# Designing a minibinder for an OmpR/PhoB-type domain

The target is an OmpR/PhoB-type domain-containing protein from Gammaproteobacteria.

Target sequence: MKYKFLDFEFDSSSLILTKNNNDIAIRHNEAKLLALMISQPERVFSKEDILAEVWQDKVVSEQAVFQNISHLRGLFGNTAIKTFSKRGYQWQLALQTNSEICTGAPTKINVIEKAPSKSAKQLSS

Starting binder: SYAEADRIVSENADLLRQGGFSDDTLPWLRYAARELAAGSGNIDDDEKRMFMKVMRRAMRYLRRAQ

A model of the two together, with the target as the first chain:
């Protein structure tokens, strides 16, 4: 899926981040964290959630979470991710998808065209 | 002070790297120090405790490198 926010584009399937058509270096686990958070932008992810989802079966300290969050804030600004003390982190930037991306995004896909092109007759709501 | 911690890490980055503080750790230390100095709310208690632990190790290394 492709996401747009600020001047960035991010493809969550390839984990490729670009700004103004230039590739932006991002580490694998940082890209996985970004993909996780933007896939559910309203969710507050605990450090435990992030460890389990990004590092899966690896034994990794919470310091890795702090380091990855700080780097994403360095890329996108300190306001891009909100810290909810004792609860975790939530993505804050508005996300845009375009029609060539089949996101399944339930919140803001507003294709209100109920009148499909009928070949012969135009009748319905 | 937290502003002092940011300055110390900045001024001693090369020496700290020689002491084994990674390229991931140093930017995070500076970030956390700046956010704590600003009182931004971006650093919760768990992260603050980790910052203090890592920063204490850094200061100890720098004193020995004198």
């Amino acid at each position: 899926m492709k996401y747009k926010f600020l001047d960035f584009e991010f493809d969550s399937s390839s984990l490729i981040l670009t700004k103004n058509n230039n590739d932006i270096a991002i580490r694998h686990n940082e890209a996985k964290l970004l993909a996780l958070m933007i896939s559910q932008p309203e969710r507050v992810f605990s450090k435990e959630d992030i460890l389990a989802e990004v590092w899966q079966d690896k034994v990794v300290s919470e310091q890795a979470v702090f380091q990855n969050i700080s780097h994403l804030r360095g890329l996108f600004g300190n306001t891009a991710i909100k810290t909810f003390s004792k609860r975790g982190y939530q993505w804050q930037l508005a996300l845009q998808t375009n029609s060539e991306i089949c996101t399944g995004a339930p919140t803001k896909i507003n294709v209100i065209e109920k009148a499909p092109s009928k070949s012969a007759k135009q009748l319905s709501s | 002070s937290y502003a002092e911690a940011d300055r110390i890490v900045s001024e001693n980055a090369d020496l700290l790297r020689q002491g084994g503080f990674s390229d991931d750790t140093l930017p995070w230390l500076r970030y956390a120090a700046r956010e704590l100095a600003a009182g931004s709310g971006n650093i919760d208690d768990d992260e603050k405790r980790m910052f203090m632990k890592v920063m204490r190790r850094a200061m100890r290394y720098l004193r020995r490198a004198q």

All structures and effects on binding described here are computed, and none has been measured.

## Helix 2 and the loop beyond it

What do W28F, E35R and M52K do to the starting binder, our first incumbent? In helix 2, W28 rests against target Q63, F66 and Q67, and E35 hydrogen-bonds to target N78. M52 has no lasting contact.

Result: The mutant is a far poorer predicted binder, with no reliable placement on the target. A smaller ring or a reversed charge could be responsible, but the three substitutions cannot be separated.

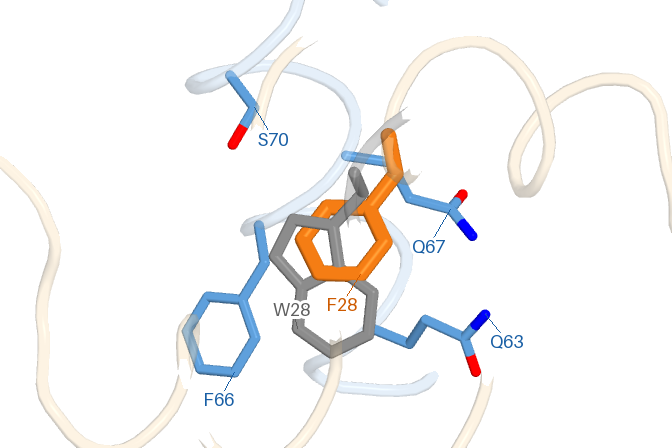
W28F near target Q63, F66, Q67 and S70, with the old side chain gray, the new one orange and target residues blue. The close-ups each come from a single predicted structure, whose polar contacts are dashed; a bond that most other predictions lack is treated as absent in the text.

How does the binder fare with W28S and D46G? W28 covers target Q63, F66 and Q67, while D46, in helix 3, forms a salt bridge with target K47 near the like charge of target E62.

Result: The modelled interface deteriorates sharply, leaving the pose uncertain. Serine offers little packing surface, and glycine gives up the charge pair and may loosen the helix.

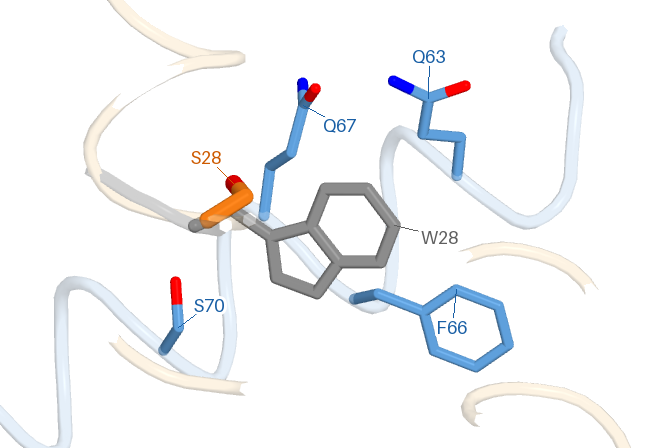
W28S overlaid on the incumbent's pose, with target Q63, F66, Q67 and S70.

What about N42K alone? The binder's loop residue N42 lies against target R73 and hydrogen-bonds to it, while its backbone bonds to target T83.

Result: Predicted binding is far poorer, and no dependable pose emerges. Lysine cannot accept a hydrogen bond from arginine and brings a like charge, which probably explains the loss.

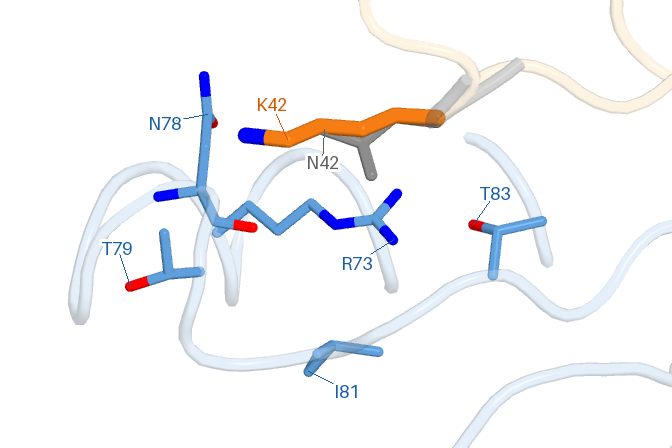
N42K overlaid on the incumbent's pose, with target R73, N78, T79, I81 and T83.

What follows from D24Y with V54T? Binder D24, in helix 2, forms a salt bridge with target R27, and V54 only grazes target Q63.

Result: This is a much poorer predicted binder whose position is unresolved. Losing the charge pair is a plausible cause, though threonine might also unsettle helix 3.

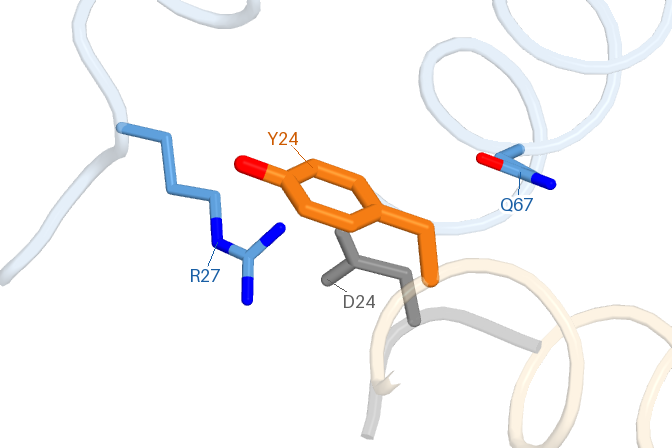
D24Y with target R27 and Q67.

## Around target F66 and R73

How does M50T change things? Binder M50, in helix 3, sits against target Q63 and F66.

Result: The modelled interface improves, and the mutant becomes the incumbent. T50 touches the same two residues, so a short side chain can evidently serve here. Binder N42 loses its hydrogen bond to target R73, and the contacts do not explain the gain.

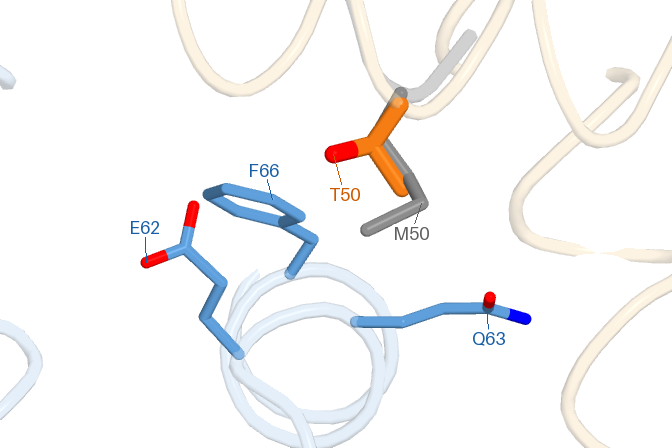
M50T with target E62, Q63 and F66.

What happens when E35D and N42G are added? Binder E35 hydrogen-bonds to target N78, and N42 now leans on target R73 while keeping its backbone bond to target T83.

Result: The mutant is a far poorer predicted binder. D35 makes no lasting contact, and G42 keeps only the backbone bond. Binder Y31 shifts from target S70 toward N78, and binder D24 picks up target Q67. Both new side chains seem too short to reach their former partners, though their shares of the loss are unknown.

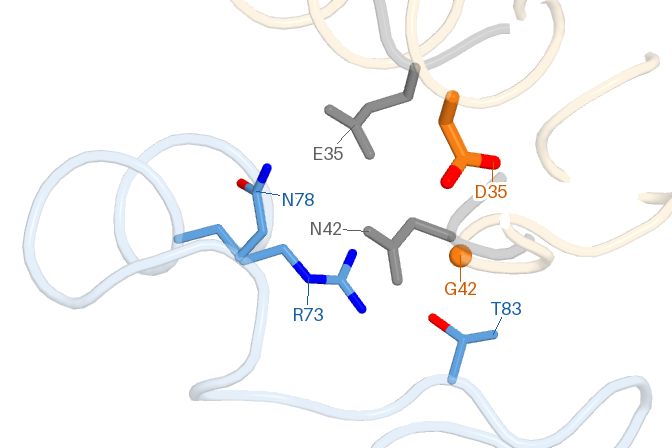
N42G and E35D with target R73, N78 and T83.

What is the effect of Y31Q and D44E? Binder Y31, in helix 2, lies against target S70 and R73 and hydrogen-bonds to R73. Loop residue D44 touches target S85.

Result: A steep deterioration of the modelled interface leaves no trustworthy pose. Glutamine can hydrogen-bond but lacks tyrosine's broad ring, and the longer acid may fit the loop less well. Either could matter.

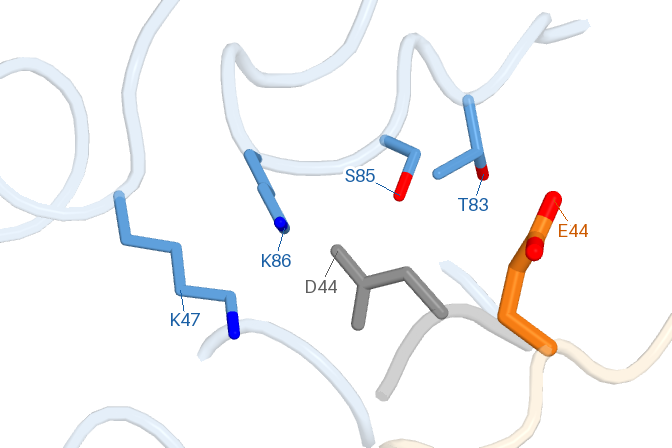
D44E with target K47, T83, S85 and K86.

What does W28I do by itself? The binder's tryptophan spans target Q63, F66 and Q67.

Result: It makes a far poorer predicted binder, without a settled pose. Here the loss belongs to position 28 alone. Being hydrophobic is apparently not enough: this patch probably needs the wide, flat indole, consistent with the earlier mutants carrying phenylalanine or serine.

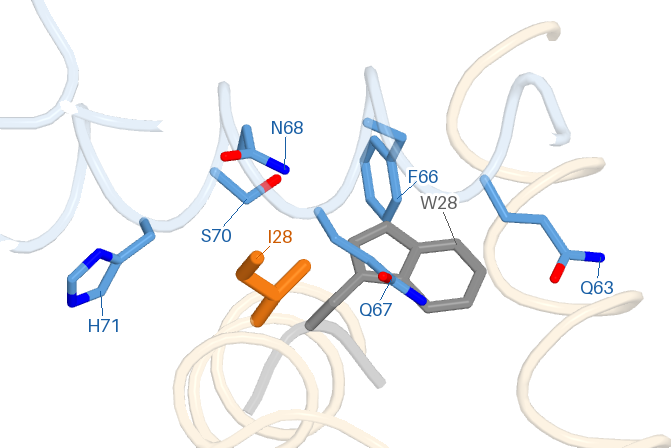
W28I with target Q63, F66, Q67, N68, S70 and H71.

## The binder's acidic side chains

Where do D23Y, D46Y and E47Q lead? Binder D23 brushes target R27, D46 pairs with target K47 near target E62, and the binder's E47 rests on target F66.

Result: The modelled interface deteriorates greatly, and the binder cannot be placed with confidence. Three negative charges vanish together, which may reduce attraction to the target's basic residues. The two tyrosines also add bulk.

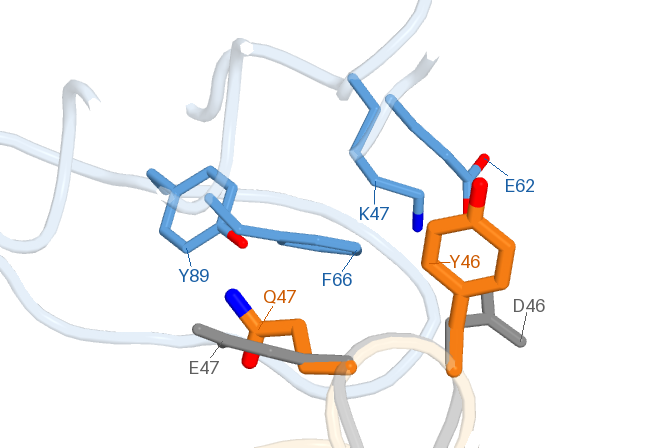
D46Y and E47Q overlaid on the incumbent's pose, with target K47, E62, F66 and Y89.

How about D24Y, T50Y and V54Y? Binder D24 lies against target R27 in a salt bridge, with target E30 nearby. T50 contacts target Q63 and F66, and V54 skims Q63.

Result: The mutant is a much poorer predicted binder and has no clear pose. The salt bridge is again given up, and the new rings in helix 3 may crowd the interface. Since D24Y has company in both mutants, its own cost remains uncertain.

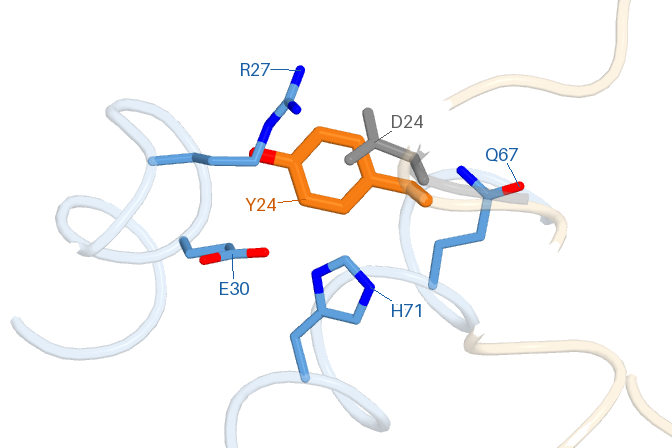
D24Y overlaid on the incumbent's pose, with target R27, E30, Q67 and H71.

## The loop facing target T83

What comes of G41D with N42Q? Binder G41 makes only glancing contact with target T83. N42 rests on target R73 and bonds through its backbone to T83.

Result: The mutant is a better predicted binder and takes over as incumbent. Q42 hydrogen-bonds to target R73 and to the backbone of T83, lies against T83 and keeps the existing backbone bond. Binder D46 also settles against target K47. Glutamine's extra reach probably lets its amide link both sites. D41 remains marginal, but its contribution cannot be excluded.

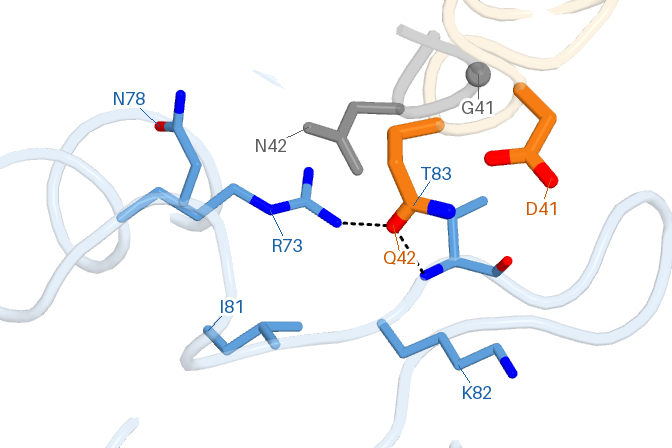
N42Q and G41D with target R73, N78, I81, K82 and T83.

What do W28V and Q42E make of this incumbent? Binder W28 now contacts target Q63, F66, Q67 and S70, while Q42 links target R73 and T83.

Result: Predicted binding becomes far poorer, and the pose is in doubt. Valine probably shares isoleucine's shortcomings at 28. Glutamate could pair with arginine but cannot donate a hydrogen bond to a backbone carbonyl; its separate effect is unknown.

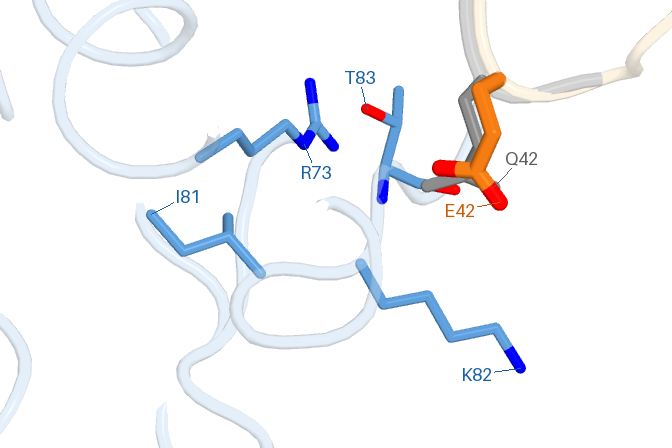
Q42E overlaid on the incumbent's pose, with target R73, I81, K82 and T83.

How do D41E and D46V compare? Binder D41 grazes target T83, and D46 sits against target K47 in a salt bridge, close to target E62.

Result: The modelled interface deteriorates. E41 stays peripheral, while V46 touches target K47 and F66. Binder Y31 and Q42 gain hydrogen bonds to target N78, and Q42 moves its packing from target T83 to R73. The lost salt bridge may outweigh both the added contacts and the relief from E62, although D41E could contribute.

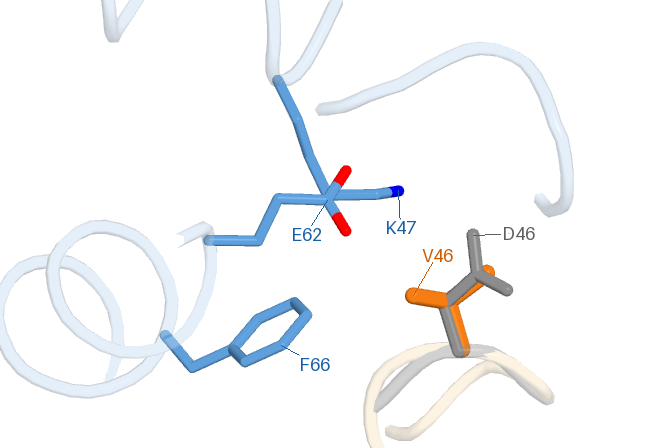
D46V with target K47, E62 and F66.

## Across both helices and the loop

What happens with D24R and E47L? Binder D24 forms its salt bridge with target R27, touches target Q67 and lies near target E30. Binder E47 rests on target F66.

Result: The prediction is for a far poorer binder with no convincing placement. Arginine at 24 would probably repel target R27, despite the nearby E30. Leucine might seem suited to F66, but this pair cannot show whether it is.

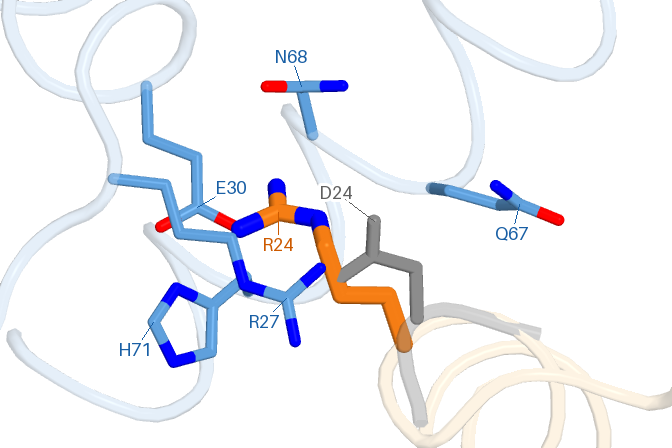
D24R overlaid on the incumbent's pose, with target R27, E30, Q67, N68 and H71.

How do W28R, Q42N and D46R play out? Binder W28 covers target Q63, F66, Q67 and S70, Q42 bonds to target R73 and T83, and D46 pairs with target K47.

Result: The modelled interface deteriorates severely, and no pose can be trusted. Asparagine worked at 42 in earlier designs, so suspicion falls on the arginines: one displaces the indole, and the other would put a positive charge beside target K47.

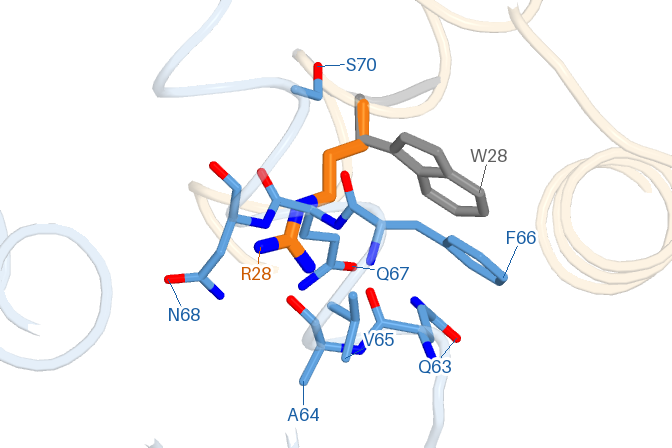
W28R overlaid on the incumbent's pose, with target Q63, A64, V65, F66, Q67, N68 and S70.

What do D41L, K48R and T50M bring? Binder D41 skims target T83, K48 has no lasting contact, and T50 touches target Q63 and F66.

Result: This is a better predicted binder and the new incumbent. L41 and R48 remain peripheral, and M50 keeps threonine's partners. Binder Y31 hydrogen-bonds to target N78, while Q42 bonds to that residue's backbone and shifts its packing from target T83 to R73. Binder W28 loses target S70, and binder D44 loses a salt bridge with target K47.

The same Y31 and Q42 changes appeared in the poorer D41E/D46V mutant, so they do not settle the cause. Nor can methionine take the credit, since replacing it helped earlier.

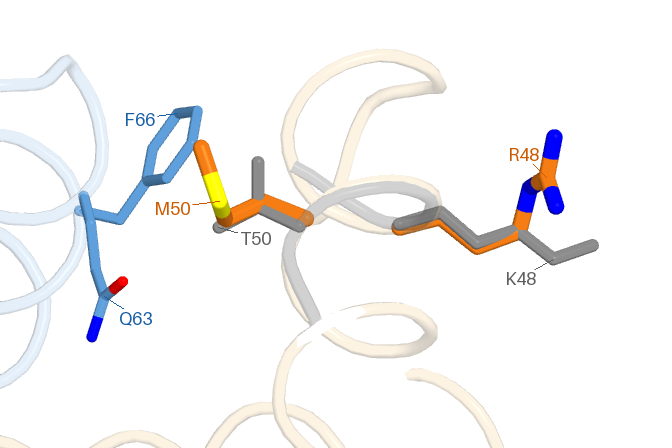
T50M and K48R with target Q63 and F66.

## What the target asks of a binder

That last mutant is the best overall, a far better predicted binder than the start, with a confidently modelled interface. Its net substitutions are G41L, N42Q and K48R.

Final binder: SYAEADRIVSENADLLRQGGFSDDTLPWLRYAARELAAGSLQIDDDERRMFMKVMRRAMRYLRRAQ

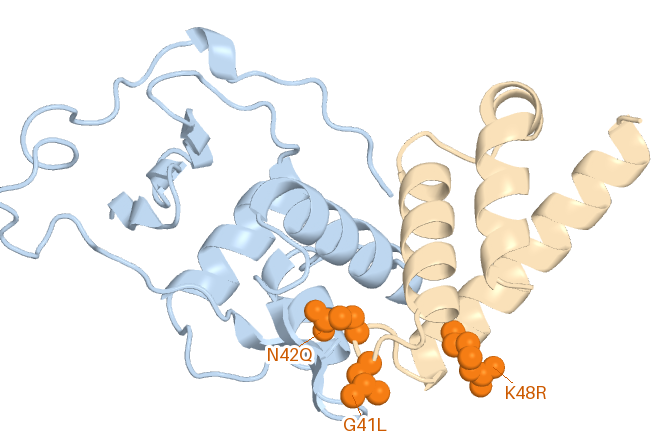
The final complex, with the target pale blue, the binder pale orange and side chains that differ from the start as orange spheres.

The predictions favor tryptophan at binder position 28, spread over target Q63, F66 and Q67. They also favor a neutral amide at 42, with the best designs using glutamine to link target R73 to the backbone around T83. Substitutions tried alone support the importance of both positions.

With less certainty, they favor keeping aspartates at 24 and 46 opposite target R27 and K47, tyrosine at 31 against target R73, and the reach of glutamate at 35 toward target N78. Binder T25, D44 and E47 supply further contacts with target Q67, S85 and F66, respectively. Position 50 accepts methionine or threonine, and peripheral position 41 accommodates varied side chains.

The changes to avoid are replacing W28, putting positive charges opposite the target's basic residues, stripping away the paired acids, and shortening 35 and 42 together.